Side-chain preferences of a minibinder against a bacterial PBECR2 nuclease fold protein

The target is a bacterial PBECR2 nuclease fold domain-containing protein, possibly a single domain of it: LGETNIEHMKSEHPDDFEKYFNQLKNILSAPDYIAKHPKKPSIEYIKVFYDEDKKDHVLVAVRASNRGVFYARSLFIMSDEKVEKYRKKGALIEYEKE

The starting design is a helical minibinder of 91 residues: SEEMRRGVDEIAAAFSDFMKSGRSDEALKARLKRAVERALRLARERGESEDVIESLEEMLEILESNSKNMLKELFEHITFLYHYFFVLQAQ

Predicted structure:
Amino acid sequence: LGETNIEHMKSEHPDDFEKYFNQLKNILSAPDYIAKHPKKPSIEYIKVFYDEDKKDHVLVAVRASNRGVFYARSLFIMSDEKVEKYRKKGALIEYEKE
Amino acid sequence: SEEMRRGVDEIAAAFSDFMKSGRSDEALKARLKRAVERALRLARERGESEDVIESLEEMLEILESNSKNMLKELFEHITFLYHYFFVLQAQ
């Protein structure tokens, strides 16, 4: 209630939570990519997983509150459109892994 | 600290089991609540930041109040705790 029309899309991903919640620590500590949201104090951690023939880009968004506390706002599988949009903007920053 | 990291892992595991049941399984909910209580006690003993303590206290309120958005709200707090202890403190 009172959210933007785009917020409807995040309520459509309950299966994403269930499928990838067990990877939350790995997504945060060892992402494949990081993206900074251009307008909000938000960091997006992105990790790629392979499910059968599918390649899932799983995004966890972490936001600072006005007190500097970081909260997750979402965990979801990025659509192909969103992945391409991020690539076109140069928003996907590779996270160095060892 | 490793103790707090283990506490957060325990909370996440209990939450995962509770979430996967797809319902308000009271036994799994109670296990989750106990994991949060243990972590809160430890955080207080260690003098962890007010934000960590408030997050754990809010999780207990969510579990006790039977919030409509319980799973989503708990997920948000668990993600904060993971980020705090495994990303920010790990540097």

The site combines a helical region of the target, including Phe17, Leu24, Lys25 and Leu28, with loop residue Phe21 and strands bearing Tyr45 and Val69 to Ala72. The binder lays its fourth helix across this mostly hydrophobic surface, while its first and third helices form salt bridges, Asp9 with target Lys25 and Glu54 with target Arg67.

Every structure and outcome here is computed; nothing has been measured. Each variant adds substitutions to the best design so far, and these are carried forward only if it improves on that design.

(1) For the binder carrying E10R+F15Y+M19Y, association is predicted to be disfavored relative to the starting design. In the first helix, Glu10 has no steady contact, but Phe15 and Met19 lie against target Phe21, and Met19 also meets target Phe17. Hydroxyl groups may suit this aromatic patch poorly, although the variant has no reliable pose to show it.

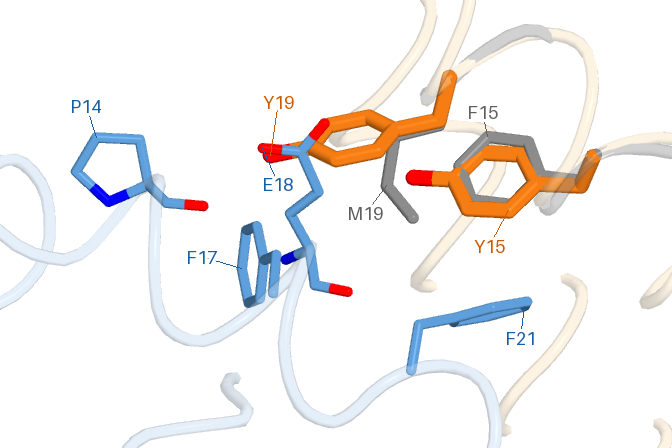
M19Y and F15Y are overlaid on the earlier pose near target Phe17 and Phe21, with old side chains gray, new ones orange and target residues blue. In every panel, a dashed line is a polar contact in that particular model; the discussion ignores those that don't recur across predictions.

(2) F18W+F80N+H83F seems, in the prediction, to disfavor complex formation. Binder Phe18 lies outside the interface, whereas Phe80 covers target Val69 and Tyr71, and His83 hydrogen-bonds to target Tyr45. Asparagine offers less nonpolar surface and phenylalanine cannot make that bond; either could explain why no dependable complex emerges.

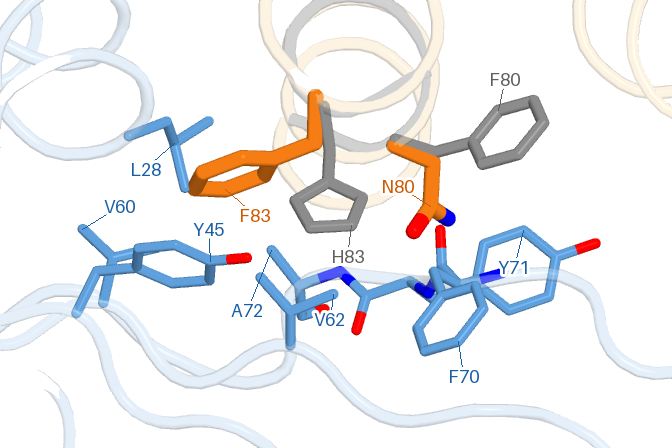
H83F and F80N are overlaid on the earlier pose near target Tyr45, Phe70 and Tyr71.

(3) M19Y alone gives a predicted impairment, again with an uncertain pose. In this design, the flexible methionine may fit against target Phe17 and Phe21 more easily than a rigid ring does.

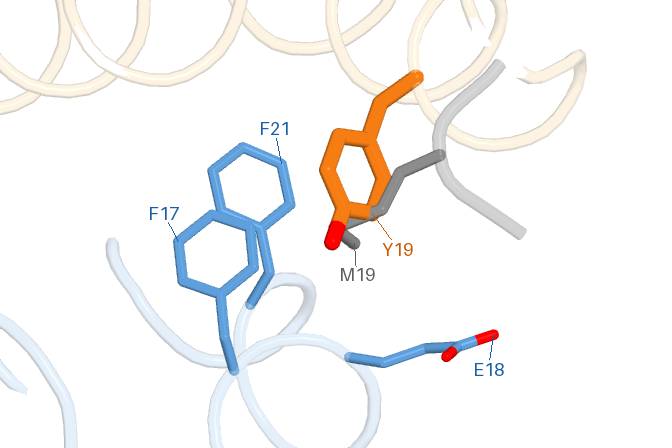
M19Y is shown with target Phe17, Glu18 and Phe21.

(4) The computed binding call for S67G+N69D+K72Y+E76Q is a gain, and all four are carried forward. Binder loop positions 67 and 69 make no steady contact before or after. In the fourth helix, Lys72 only grazes the like-charged target Arg73, whereas Tyr72 rests on target Met9. Gln76 keeps a light contact with target Ala72. The new hydrophobic packing is a plausible cause, but is not isolated.

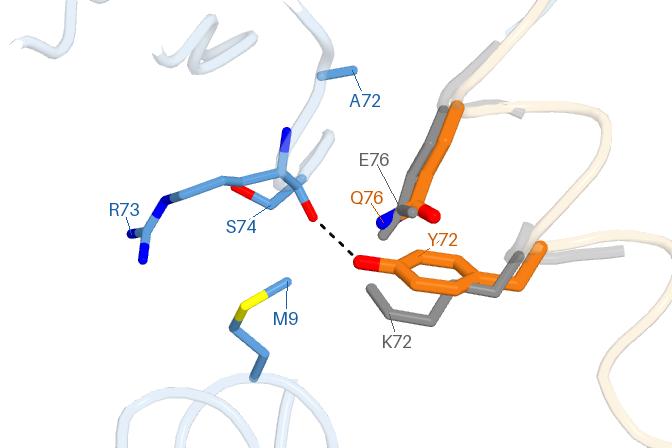
K72Y and E76Q are shown with target Met9, Ala72 and Arg73.

(5) D51F+L71R+Y82F is predicted to bind far more loosely than the best design so far, and cannot be placed reliably. Replacing binder Asp51 removes its salt bridge with target Arg67. Tyr82, which lies on target Leu24 and Lys25, loses its hydroxyl, and Leu71, without a steady contact, becomes charged. Their effects cannot be separated.

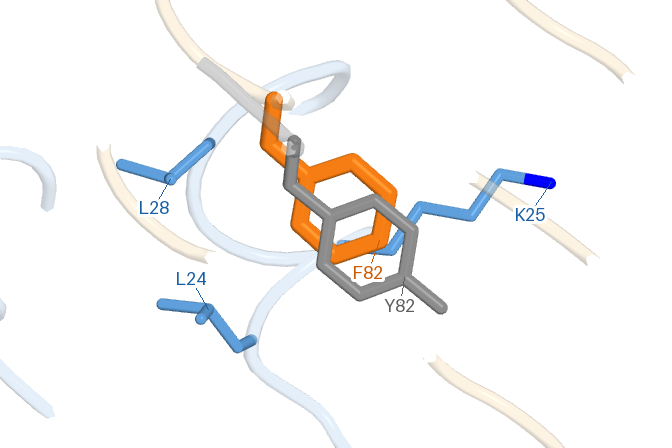
Y82F is shown with target Leu24, Lys25 and Leu28.

(6) With E2R+E61R+I78F, modelled association is favored, and this becomes the best design so far. Neither new arginine contacts the target steadily. Binder Ile78 packs against target Phe21, whereas Phe78 merely brushes target Leu24. Elsewhere, binder Leu71 gains target Phe17 and Gln76 gains target Tyr71, while Ser16, Met19 and Thr79 lose contacts. The benefit may therefore come from a reseating of the binder.

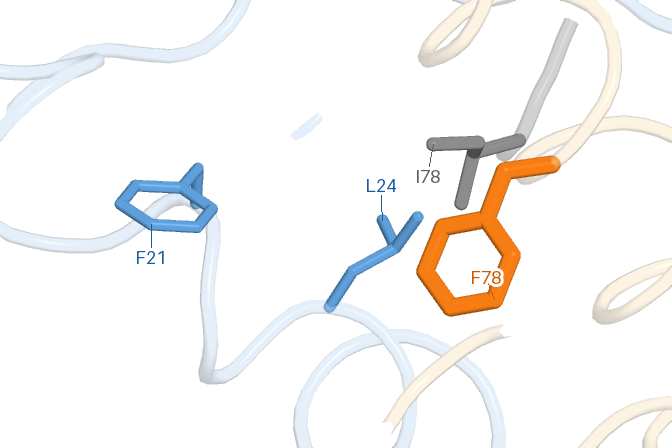
I78F is shown with target Phe21 and Leu24.

(7) E73S+F75M+Y82S is expected to disfavor complex formation strongly, and leaves no credible pose. Binder Phe75 sits among target Met9, Phe17, Phe21, Leu24 and Ala72, a hollow well suited to an aromatic ring. Glu73 lies on target Ile6, and Tyr82 on target Leu24 and Lys25. Losing the ring and shortening both other side chains probably removes too much packing.

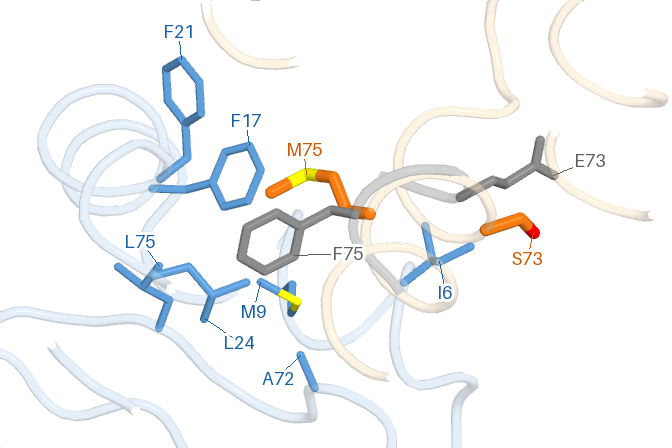
F75M and E73S are overlaid on the earlier pose near target Ile6, Met9, Phe17 and Phe21.

(8) L63I yields a predicted improvement and is retained. Neither side chain at this third-helix position touches the target steadily, and binder Phe15 and Met19 lose contact with target Phe21. The contacts do not explain the gain; altered packing within the binder is one possibility.

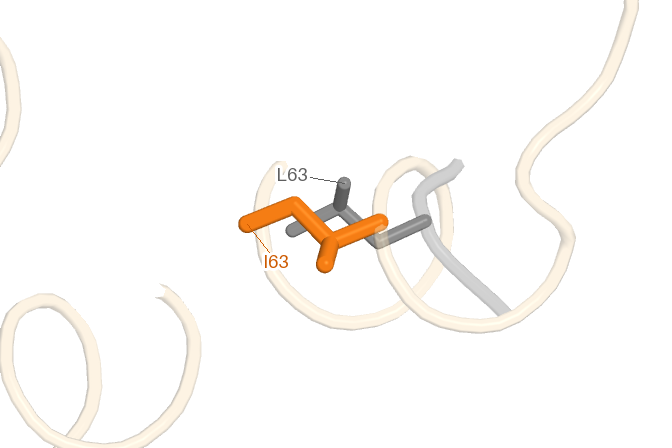
L63I is shown, with no target residue close enough to be drawn.

(9) The prediction for Y72G+F80N+H83F is a large loss, with no trustworthy pose. Binder Tyr72 by now spans target Ile6, Met9, Lys10 and Phe17. Glycine removes that surface and tends to destabilize helices, while the other substitutions again give up the ring on target Val69 and Tyr71 and the hydrogen bond to target Tyr45.

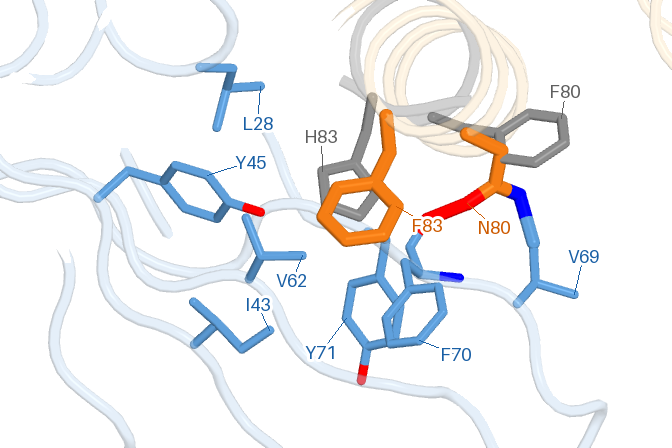
H83F and F80N are shown with target Tyr45, Val69, Phe70 and Tyr71.

(10) E54V+Q76M+F80M is probably much looser than the best design so far, according to the model. Val54 loses the salt bridge to target Arg67. Binder Gln76 packs on target Ile6, Tyr71 and Ala72 and hydrogen-bonds to the backbone of the last, whereas Met76 only skims Tyr71 and Ala72. Met80 keeps its predecessor's partners and adds target Phe70, but binder Leu71 leaves target Phe17 and Phe21. The added nonpolar contacts, some from the first helix, apparently fail to compensate.

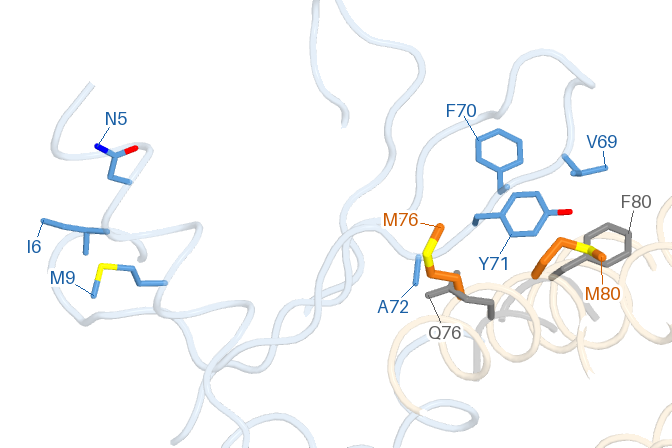
Q76M and F80M are shown with target Ile6, Val69, Tyr71 and Ala72.

(11) For the binder now carrying M19Y, predicted association is on par with the best design so far, which stands. Met19 no longer has a steady contact; Tyr19 reaches target Phe21, but binder Gln76 and Phe80 lose packing on target Tyr71. The contrast with variant 3 suggests that the cost of tyrosine here depends on how the first helix is seated.

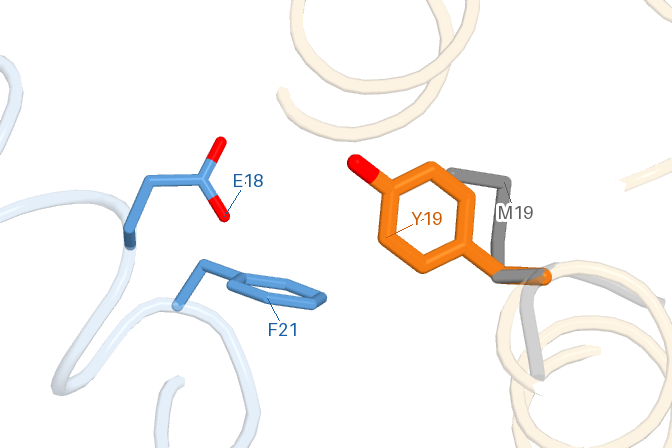
M19Y is shown with target Glu18 and Phe21.

(12) Y72P+F78Y+F86Y+V87G appears to disfavor the modelled complex severely, leaving its arrangement unresolved. Proline removes the Tyr72 ring and may distort the fourth helix, and glycine gives up the packing of Val87 on target Leu28. The hydroxyls added at binder positions 78 and 86, beside target Leu24 and Lys25 respectively, cannot be judged separately.

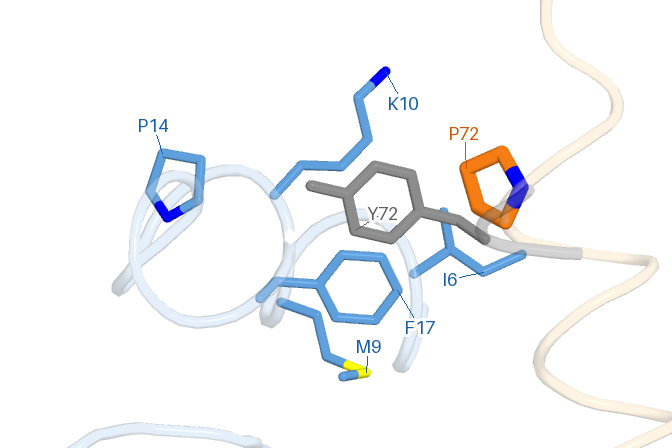
Y72P is overlaid on the earlier pose near target Ile6, Met9, Lys10 and Phe17.

(13) E3R+L71F+Y72F is computed to be a greatly impaired binder, without a reliable pose. Binder Glu3 is away from the interface. Leu71 fits against target Phe17 and Phe21, where a ring might crowd, and the neighboring Tyr72 loses its hydroxyl. Either could contribute.

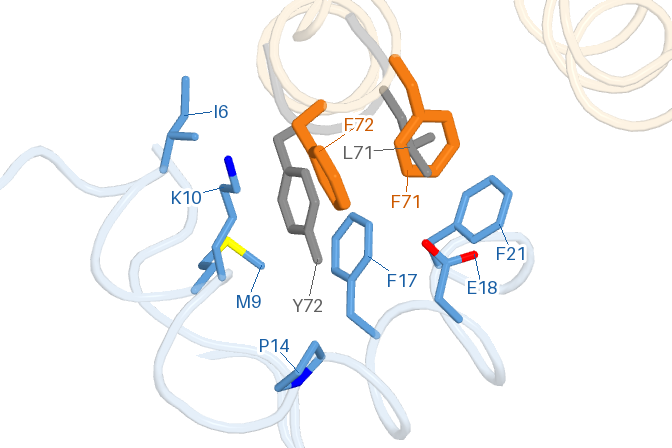
Y72F and L71F are overlaid on the earlier pose near target Met9, Phe17 and Phe21.

(14) The call for Y72D+E73Y+T79S+Y82E is a large predicted loss, with no convincing complex. Carboxylates replace the binder rings lying on target Met9 and Leu24, surfaces that favor nonpolar partners. Position 73 also grows beside target Ile6, and Thr79 loses a methyl group against target Tyr71 and Ala72.

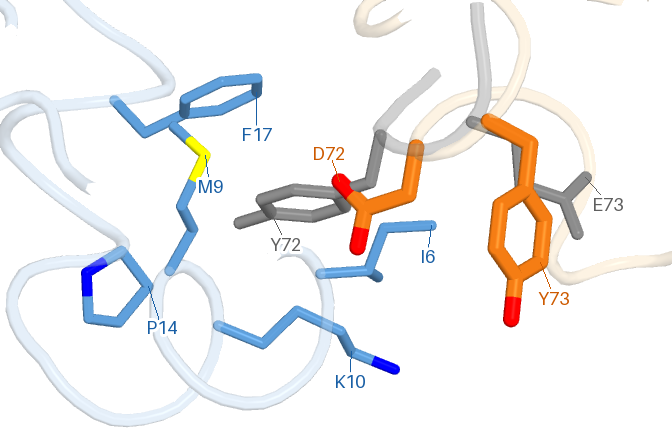
Y72D and E73Y are overlaid on the earlier pose near target Ile6, Met9 and Lys10.

(15) V8A+D51L+S65A+D69N is expected to bind much more weakly, and its placement is uncertain. Binder Val8 and Ser65 have no steady target contact, but Asp69 now forms a salt bridge with target Lys10, and Asp51 lies on target Val69. Removing these charges near basic target residues may be costly, as may changes within the binder's fold.

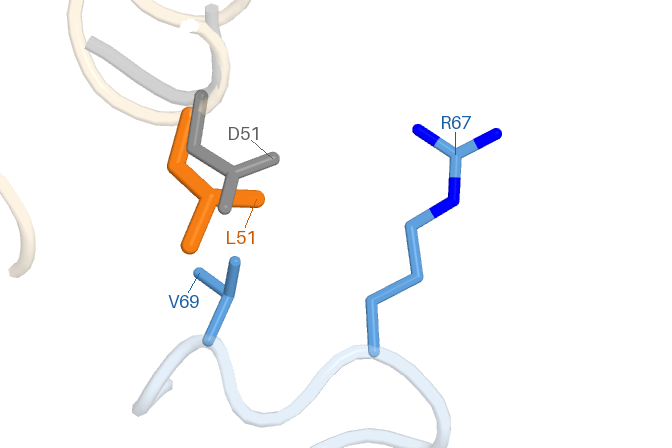
D51L is overlaid on the earlier pose near target Arg67 and Val69.

(16) With D51E+F75E+F80Y, predicted association is strongly disfavored and no pose is dependable. Putting a charge in the hydrophobic hollow occupied by binder Phe75 is the likeliest cause, although the milder changes at positions 51 and 80, both against target Val69, are not tested alone.

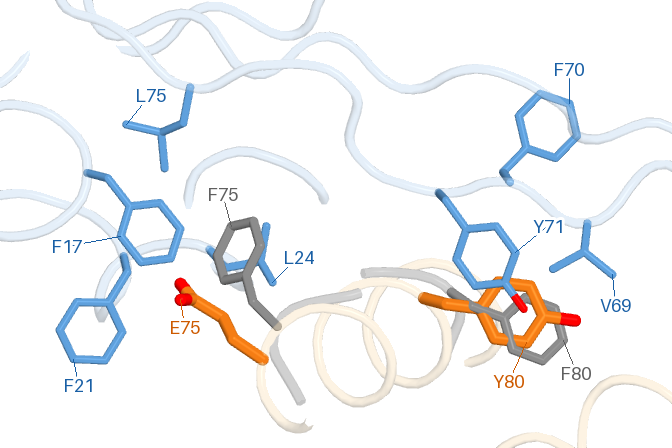
F75E and F80Y are overlaid on the earlier pose near target Phe17, Phe21, Leu24 and Tyr71.

(17) Y72F alone seems to disfavor the computed complex greatly. The ring still packs on target Ile6, Met9, Lys10 and Phe17, yet binder Gln76 loses its packing on target Ile6 and Tyr71 and its hydrogen bond to the backbone of target Ala72. Binder Asp69 also nears the like-charged target Glu7. The hydroxyl has no identified partner, so it may act indirectly by holding the helix in position.

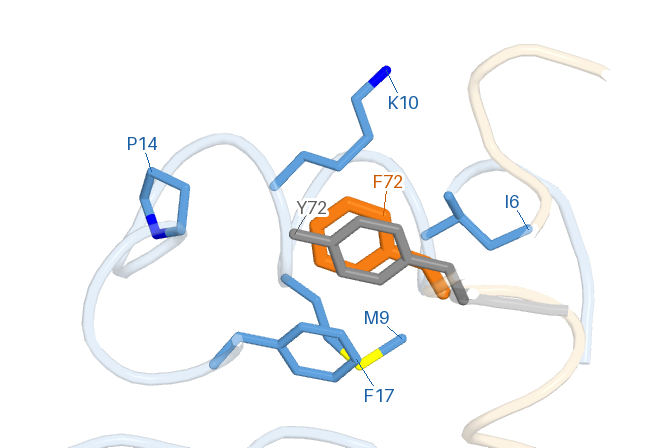
Y72F is shown with target Ile6, Met9, Lys10 and Phe17.

The best design overall is variant 8, which carries E2R+E61R+L63I+S67G+N69D+K72Y+E76Q+I78F. It has a confidently modelled interface and is predicted to bind far better than the starting design: SREMRRGVDEIAAAFSDFMKSGRSDEALKARLKRAVERALRLARERGESEDVIESLEEMLRIIESNGKDMLYELFQHFTFLYHYFFVLQAQ

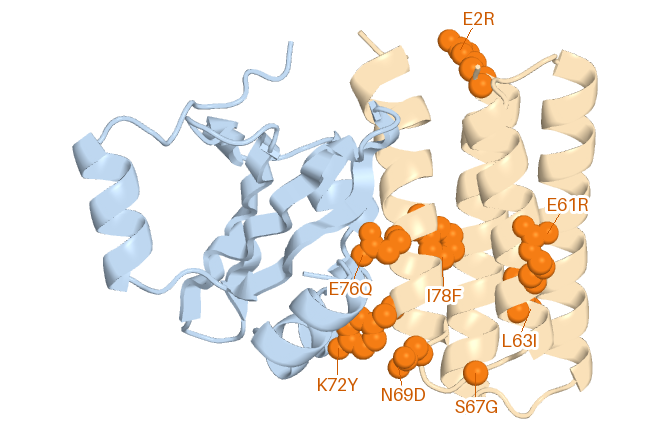
The final complex is shown with the target pale blue, the binder pale orange and the substituted side chains as orange spheres.

The predictions favor a binder whose fourth helix carries the interface. Phe75 fills the target's hydrophobic hollow, Leu71 meets target Phe17 and Phe21, and position 72 prefers tyrosine even to phenylalanine, the best isolated preference at the interface. Binder Thr79 and Phe80 cover the target's strands, while Tyr82, Phe86 and Val87 supply nonpolar surface along target Leu24, Lys25 and Leu28. The favored polar partners are binder Gln76 for the backbone of target Ala72, His83 for target Tyr45, and Asp9, Glu54 and Asp69 for target Lys25, Arg67 and Lys10 respectively. Although the evidence comes mostly from combined substitutions, the predictions argue against shrinking or charging the aromatic anchors, placing proline or glycine in the fourth helix, and trading these polar interactions for extra hydrophobic contact.